The target is the probable GTP-binding protein EngB from an Acidobacteriota bacterium: MKVIEAEFVASAFSPRDFPPAGLSEIVFAGRSNVGKSSLINRLVEKRNLARTSSTPGKTQSINFYRVNRSLHFVDLPGYGYAKVPKSVGRHWKKLVEAYFRSRPGIVLVLHLVDARLRLTPLDQELAQWLCHLGFPTMVVATKADKLSGNERSSQLRALSSSFEGVPVLLSSAVTGIGCKEIWKRVADTTQHV

The starting design is an 86-residue minibinder: LSRELLDFHQERINAYRDHFRKILRMKDFLRRDPRVARHFRQGLRALDRAERARNRGDLKRYFAEMKRARIANHRAGKIILRLKRQ

The predicted pose of the binder on its target:
Amino acid sequence: MKVIEAEFVASAFSPRDFPPAGLSEIVFAGRSNVGKSSLINRLVEKRNLARTSSTPGKTQSINFYRVNRSLHFVDLPGYGYAKVPKSVGRHWKKLVEAYFRSRPGIVLVLHLVDARLRLTPLDQELAQWLCHLGFPTMVVATKADKLSGNERSSQLRALSSSFEGVPVLLSSAVTGIGCKEIWKRVADTTQHV
Amino acid sequence: LSRELLDFHQERINAYRDHFRKILRMKDFLRRDPRVARHFRQGLRALDRAERARNRGDLKRYFAEMKRARIANHRAGKIILRLKRQ
Repeated sequence: MKVIEAEFVASAFSPRDFPPAGLSEIVFAGRSNVGKSSLINRLVEKRNLARTSSTPGKTQSINFYRVNRSLHFVDLPGYGYAKVPKSVGRHWKKLVEAYFRSRPGIVLVLHLVDARLRLTPLDQELAQWLCHLGFPTMVVATKADKLSGNERSSQLRALSSSFEGVPVLLSSAVTGIGCKEIWKRVADTTQHV
Repeated sequence: LSRELLDFHQERINAYRDHFRKILRMKDFLRRDPRVARHFRQGLRALDRAERARNRGDLKRYFAEMKRARIANHRAGKIILRLKRQ
């Protein structure tokens, strides 16, 4: 897909902050520091549109970006910060559940995992939750530029075994590995009948 | 299915339905391109089928009908964005 335009729309700290519904939405989920913002920026060909938070315990938000005036990219707050207060975890769950419950335009969830690392219990819990709710999901293993060709093949097989029935692909925001395939999936989910 | 999951899916149906009904009350867009109304009416029929499927526990049918509603929303939404640019 050719990206003509991408812009920030809103940060939502509660459901009342969600922008008007109506656009199809591509959701980015994953642990903090998985490279979610970098992948968003690579996909829309911008350097600083999506920003990485490095502050544990900061109030979490859902960030909305409009792409080609026809889609939202929806950046969920990262999960899995160590040593954060329980209230931060409850806020994450409450905000994210409200998003999935109320938005009529959700067409694809990109569940980001780090290609170099083992899955965490939180990664597995999110995957199970998305499966039970029936949202179309693709697993995107990030930072694949850090792996050799043999390591990429090995990790892809391992992740595919871990995520039964869910498409898995490798990606790199640095080199662009996987970005064309992600855009093909986005096009398929927005144009299929 | 747990009560919590059934309530979650009912709330999704309600949110889609409220959204579609709100747009169908905006007569300006409907006059300018009647495909908008057709898509949202098709979406509302899909939501009715999804609700019946949910009520009987037929998750396969439920997810299929919700997919049809999402596609109707996407198609109509593209037309509305085009009309706003004119």

The site combines helices and loops. The binder's first helix lies against target residues F100, R101, S102 and P104, with L133 and F135 alongside. Its fourth helix runs from the target's L133 and G134, past T190 and V193, to L23, S24 and R69. All structures and binding effects here are predicted by computation, not measured in a laboratory. Each mutant is compared with the reference, the best design so far, which at first is the starting design.

What does Y16F do in the binder's first helix?

Prediction: The change is harmless but brings no gain, so the reference stays. Y16 rests against target P104 and hydrogen bonds to its backbone. Phenylalanine keeps the packing without the bond, while binder R12 gains a hydrogen bond to the backbone of target F100. The hydroxyl appears dispensable.

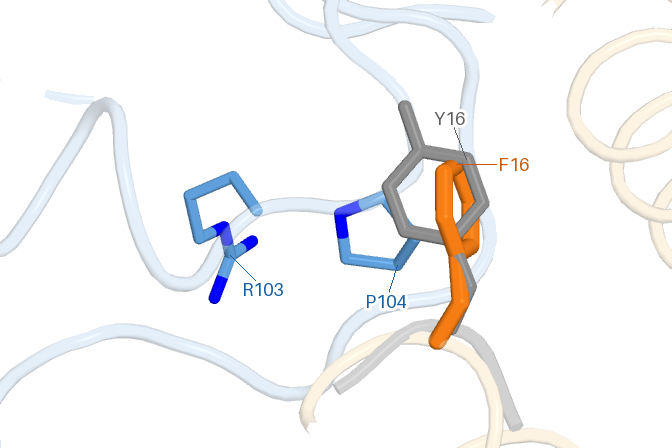
Y16F beside target R103 and P104, with the old side chain gray, the new one orange and target residues blue. Here and below, any dashes link polar atoms that lie close in one sampled model; the text follows the consensus of the predictions, so the two can differ.

How does F8M, earlier in the same helix, fare?

Prediction: This mutant is a far poorer predicted binder. F8 sits against target F100, R101 and L133, whereas the methionine mutant cannot be placed reliably. A flexible chain probably replaces the broad, rigid ring poorly, although both are hydrophobic.

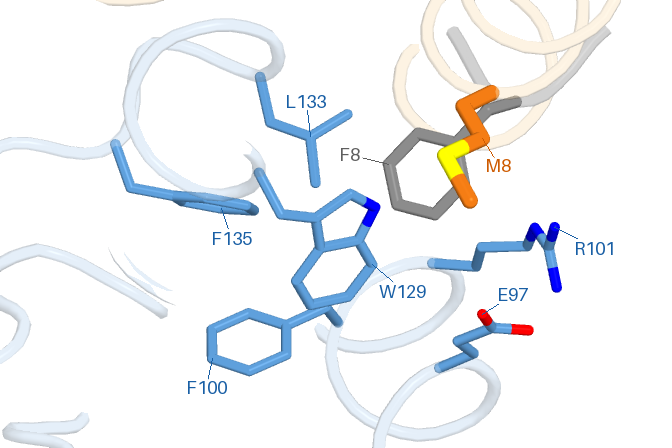
F8M among target F100, R101, W129 and L133.

What if binder position 16 takes glutamine, Y16Q?

Prediction: The modelled interface is about as good as before, and Y16 stays. Glutamine still lies against target P104 but lacks the backbone hydrogen bond, and binder R70 picks up contact with target V107. The position does not seem to need an aromatic ring.

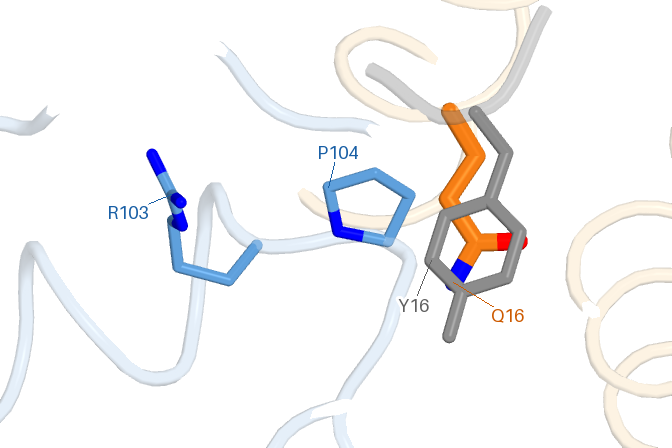
Y16Q beside target R103 and P104.

What follows from reversing a charge in the first helix with R12E?

Prediction: The change is computed to be strongly unfavorable. R12 lies against target R101 and F135; with glutamate, no dependable arrangement of the complex emerges. A shorter, acidic side chain may suit this partly nonpolar surface badly, despite the nearby target arginine.

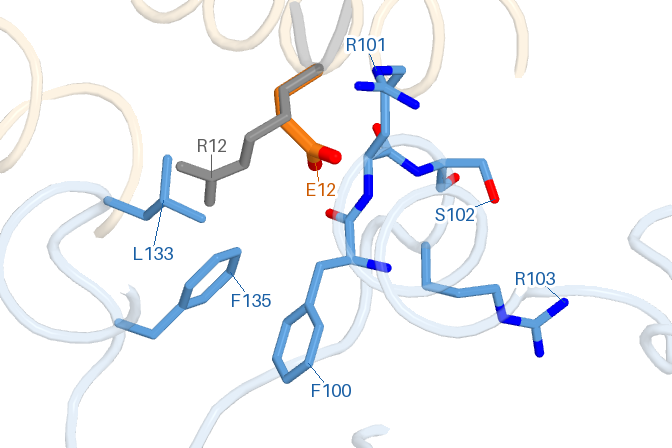
R12E laid onto the reference pose, near target F100, R101, L133 and F135.

How does the binder's fourth helix respond to N73P?

Prediction: The modelled interface deteriorates. N73 only grazes target G22, P104 and G105, yet the mutant's placement becomes uncertain. Proline lacks the backbone NH used in helical hydrogen bonding, so it may disturb the helix as well as removing the side-chain amide.

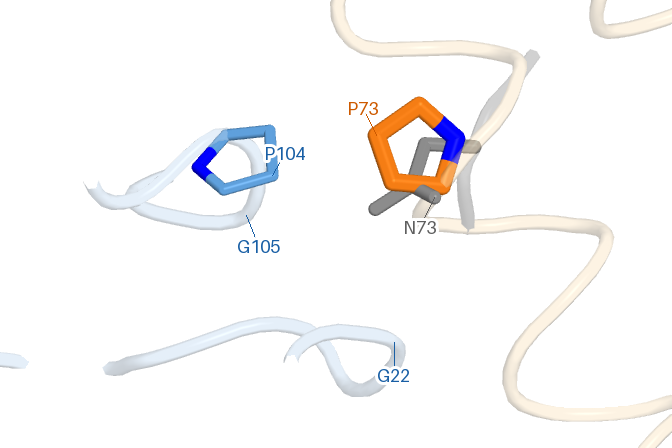
N73P near target G22, P104 and G105.

And H74D, one residue further along the binder?

Prediction: This change is predicted to be harmful. H74 touches target S24 and T190, hydrogen bonding to S24 and to the backbone of T190. The aspartate mutant has no well-defined position on the target. One plausible cost is that of partly burying a negative charge.

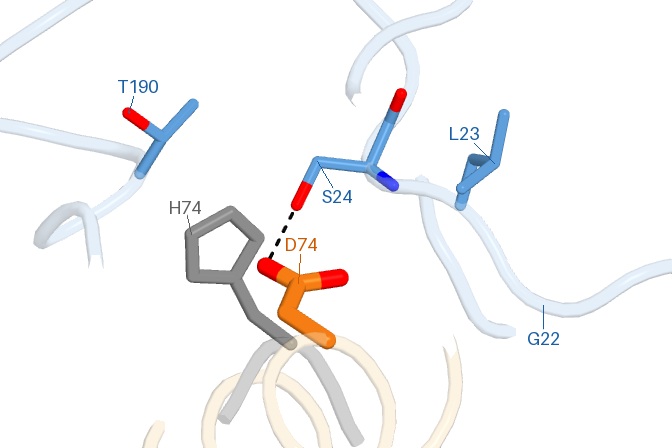
H74D with target G22, L23, S24 and T190.

What does L5R do near the binder's N terminus?

Prediction: It is computed to be neutral and is not kept. L5 hardly reaches target L133, while arginine meets target H132 and hydrogen bonds to it. Elsewhere, binder R85 loses contact with target R69. An added hydrogen bond need not improve a design overall.

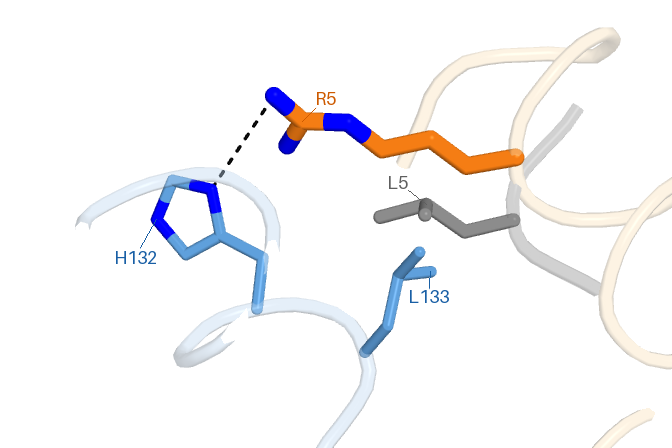
L5R beside target H132 and L133.

What happens with F63E in the fourth helix?

Prediction: The mutant is a poorer predicted binder. F63 covers target L133 and G134, and with glutamate the binding geometry is uncertain. This spot lies at the C-terminal end of a target helix, where exposed backbone carbonyls may disfavor a negative charge.

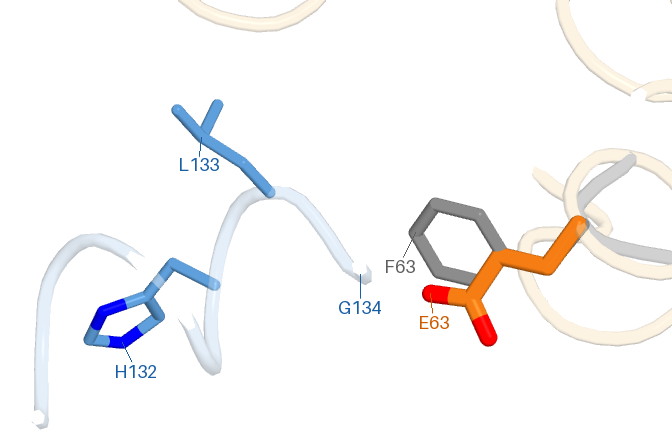
F63E laid onto the reference pose, near target H132, L133 and G134.

How does leucine do at binder position 12, as R12L?

Prediction: The change is predicted to be harmless, and the starting design remains the reference. Leucine keeps the contact with target R101 and gives up that with F135. A positive charge therefore seems unnecessary here, which suggests that the trouble with R12E lies in the acid it introduces.

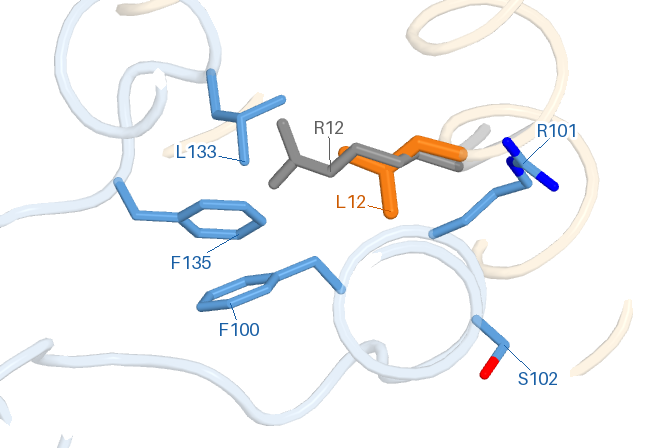
R12L among target F100, R101, L133 and F135.

What is the effect of K78Q, later in the fourth helix?

Prediction: The modelled interface improves, and this mutant becomes the reference. K78 has no consistent partner, whereas glutamine hydrogen bonds to the backbone of target S70. Binder R70 also gains contact with target V107, while binder Y16 loses its bond to target P104. A neutral amide, able to donate and accept hydrogen bonds, may fit the nearby backbone better than lysine does.

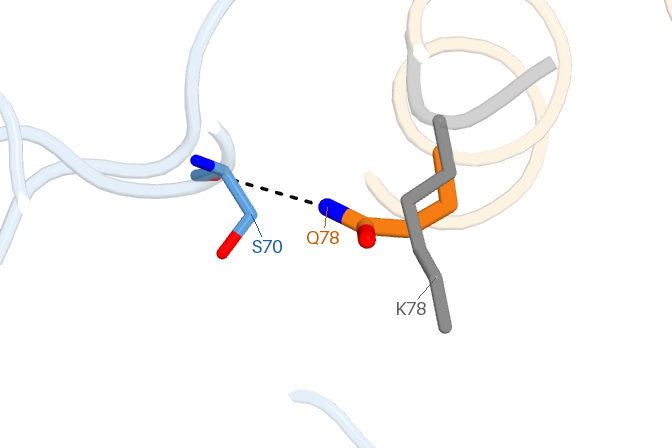
K78Q beside target S70.

With Q78 in place, what does the binder's F8W change do?

Prediction: It is computed to be unfavorable. In the reference, F8 touches target F100, R101, W129, L133 and F135. Tryptophan keeps these except W129, and binder R70 loses contact with target V107. Taken with F8M, this suggests a hollow that matches the size and shape of phenylalanine.

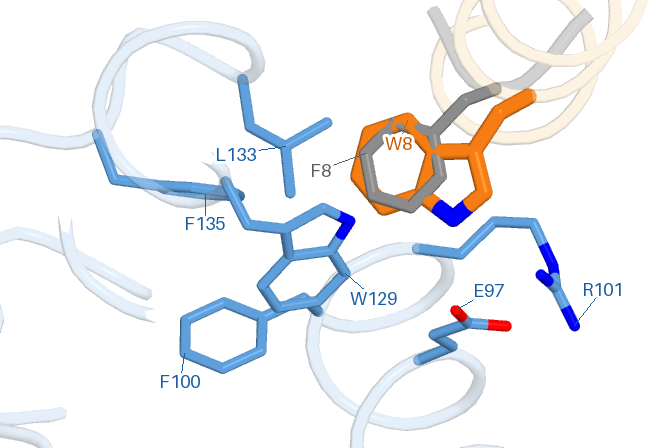
F8W among target F100, R101, W129, L133 and F135.

What if binder position 74 takes valine, H74V?

Prediction: This mutant is a far better predicted binder and becomes the reference. Valine gives up histidine's hydrogen bonds to target S24 and T190 but stays against T190. Hydrogen bonds appear elsewhere, from binder Y16 and N73 to the backbone of target P104, and from binder Q78 to that of target T190. Binder L81 loses contact with target L23.

A compact nonpolar side chain may let the helix settle so that its neighbors reach the target backbone. Aspartate is also small, so size alone is unlikely to be the reason.

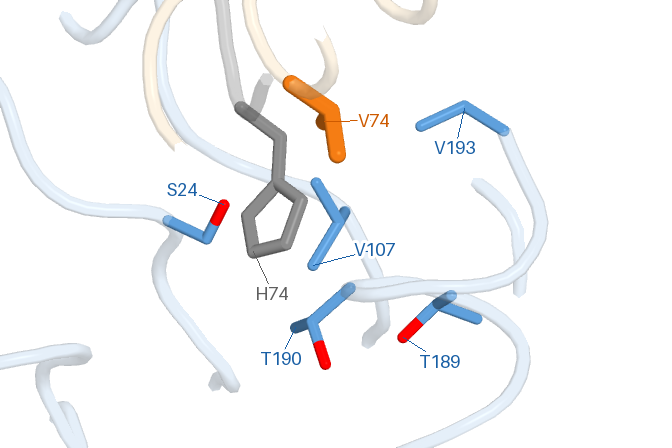
H74V with target S24, V107, T190 and V193.

How does I71L, about a turn earlier in that helix, compare?

Prediction: The modelled interface holds roughly level, and I71 stays. Isoleucine touches target V193, while leucine finds no lasting contact, and binder F8 loses touch with target F135. These contacts apparently contribute little.

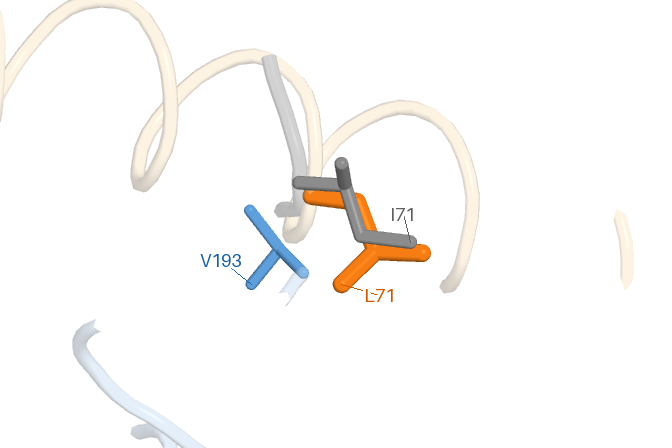
I71L beside target V193.

What does lysine do at binder position 63, as F63K?

Prediction: The change is predicted to be helpful and joins K78Q and H74V in the reference. Where phenylalanine lies on target L133 and G134, lysine lies along H132 and G134 and hydrogen bonds to the backbone of C131. The gain comes despite binder F8 losing contact with target F135 and binder Y16 losing its bond to target P104. A positive hydrogen bond donor probably suits the carbonyls at this helix end, which would also explain the opposite result with glutamate.

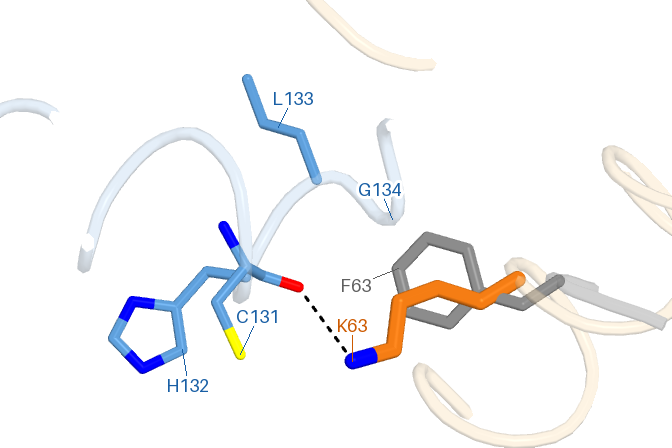
F63K with target C131, H132, L133 and G134.

What comes of making N73T in this reference?

Prediction: The modelled interface deteriorates. Binder N73 now hydrogen bonds to the backbone of target P104, which threonine only brushes. Threonine is polar too, but its shorter, branched side chain probably cannot span the gap.

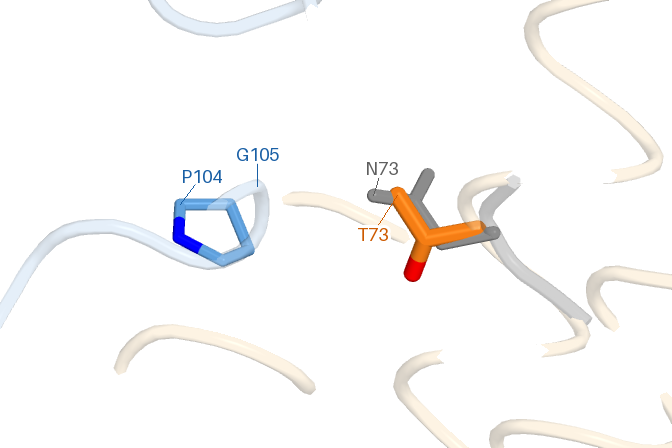
N73T near target P104 and G105.

How does an aromatic ring fare at the same position, N73F?

Prediction: It is computed to be unfavorable, so N73 stays. Phenylalanine trades the backbone hydrogen bond for packing against target A21, G22, P104 and G105. Binder Y16 gains packing and a backbone hydrogen bond with target R103, and binder L81 meets target L23. However, binder V74 leaves target T190, and binder R75 loses its bond to the backbone of target V193. The ring may shift the helix away from more useful contacts.

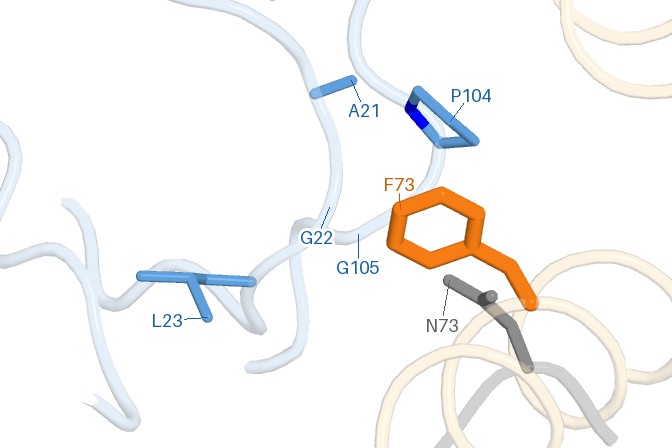
N73F among target A21, G22, L23, P104 and G105.

The best design overall carries F63K, H74V and K78Q. It is a far better predicted binder than the start, and its interface is modelled with confidence.

Its sequence is: LSRELLDFHQERINAYRDHFRKILRMKDFLRRDPRVARHFRQGLRALDRAERARNRGDLKRYKAEMKRARIANVRAGQIILRLKRQ

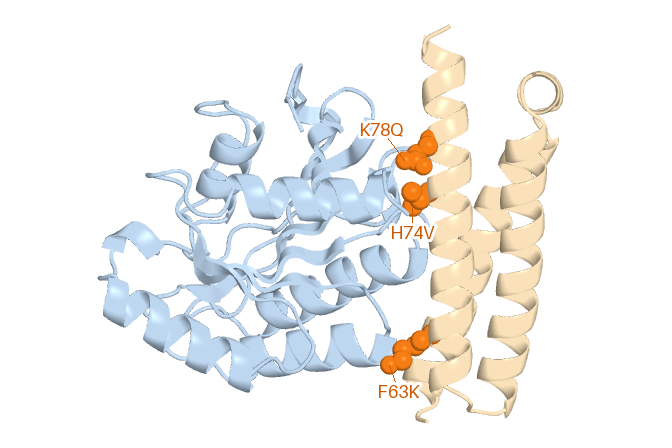
The whole final complex, with the target pale blue, the binder pale orange and the side chains that differ from the start as orange spheres.

In the binder's first helix, the predictions favor phenylalanine at position 8, set against target E97, F100, R101, W129 and L133. Nearby, binder E11 forms a salt bridge with target R101, although no mutant tests its value. Other binder positions are more forgiving: 5 and 12 accept leucine or arginine, and 16 accepts tyrosine, phenylalanine or glutamine.

In the fourth helix, they favor a small nonpolar residue at 74, against target T190 and V193, flanked by side chains that hydrogen bond to the target backbone: lysine at 63 for target C131, asparagine at 73 for target P104, and glutamine at 78 for target T190. They argue against acids at binder positions 12, 63 and 74, methionine or tryptophan at 8, and proline, threonine or phenylalanine at 73.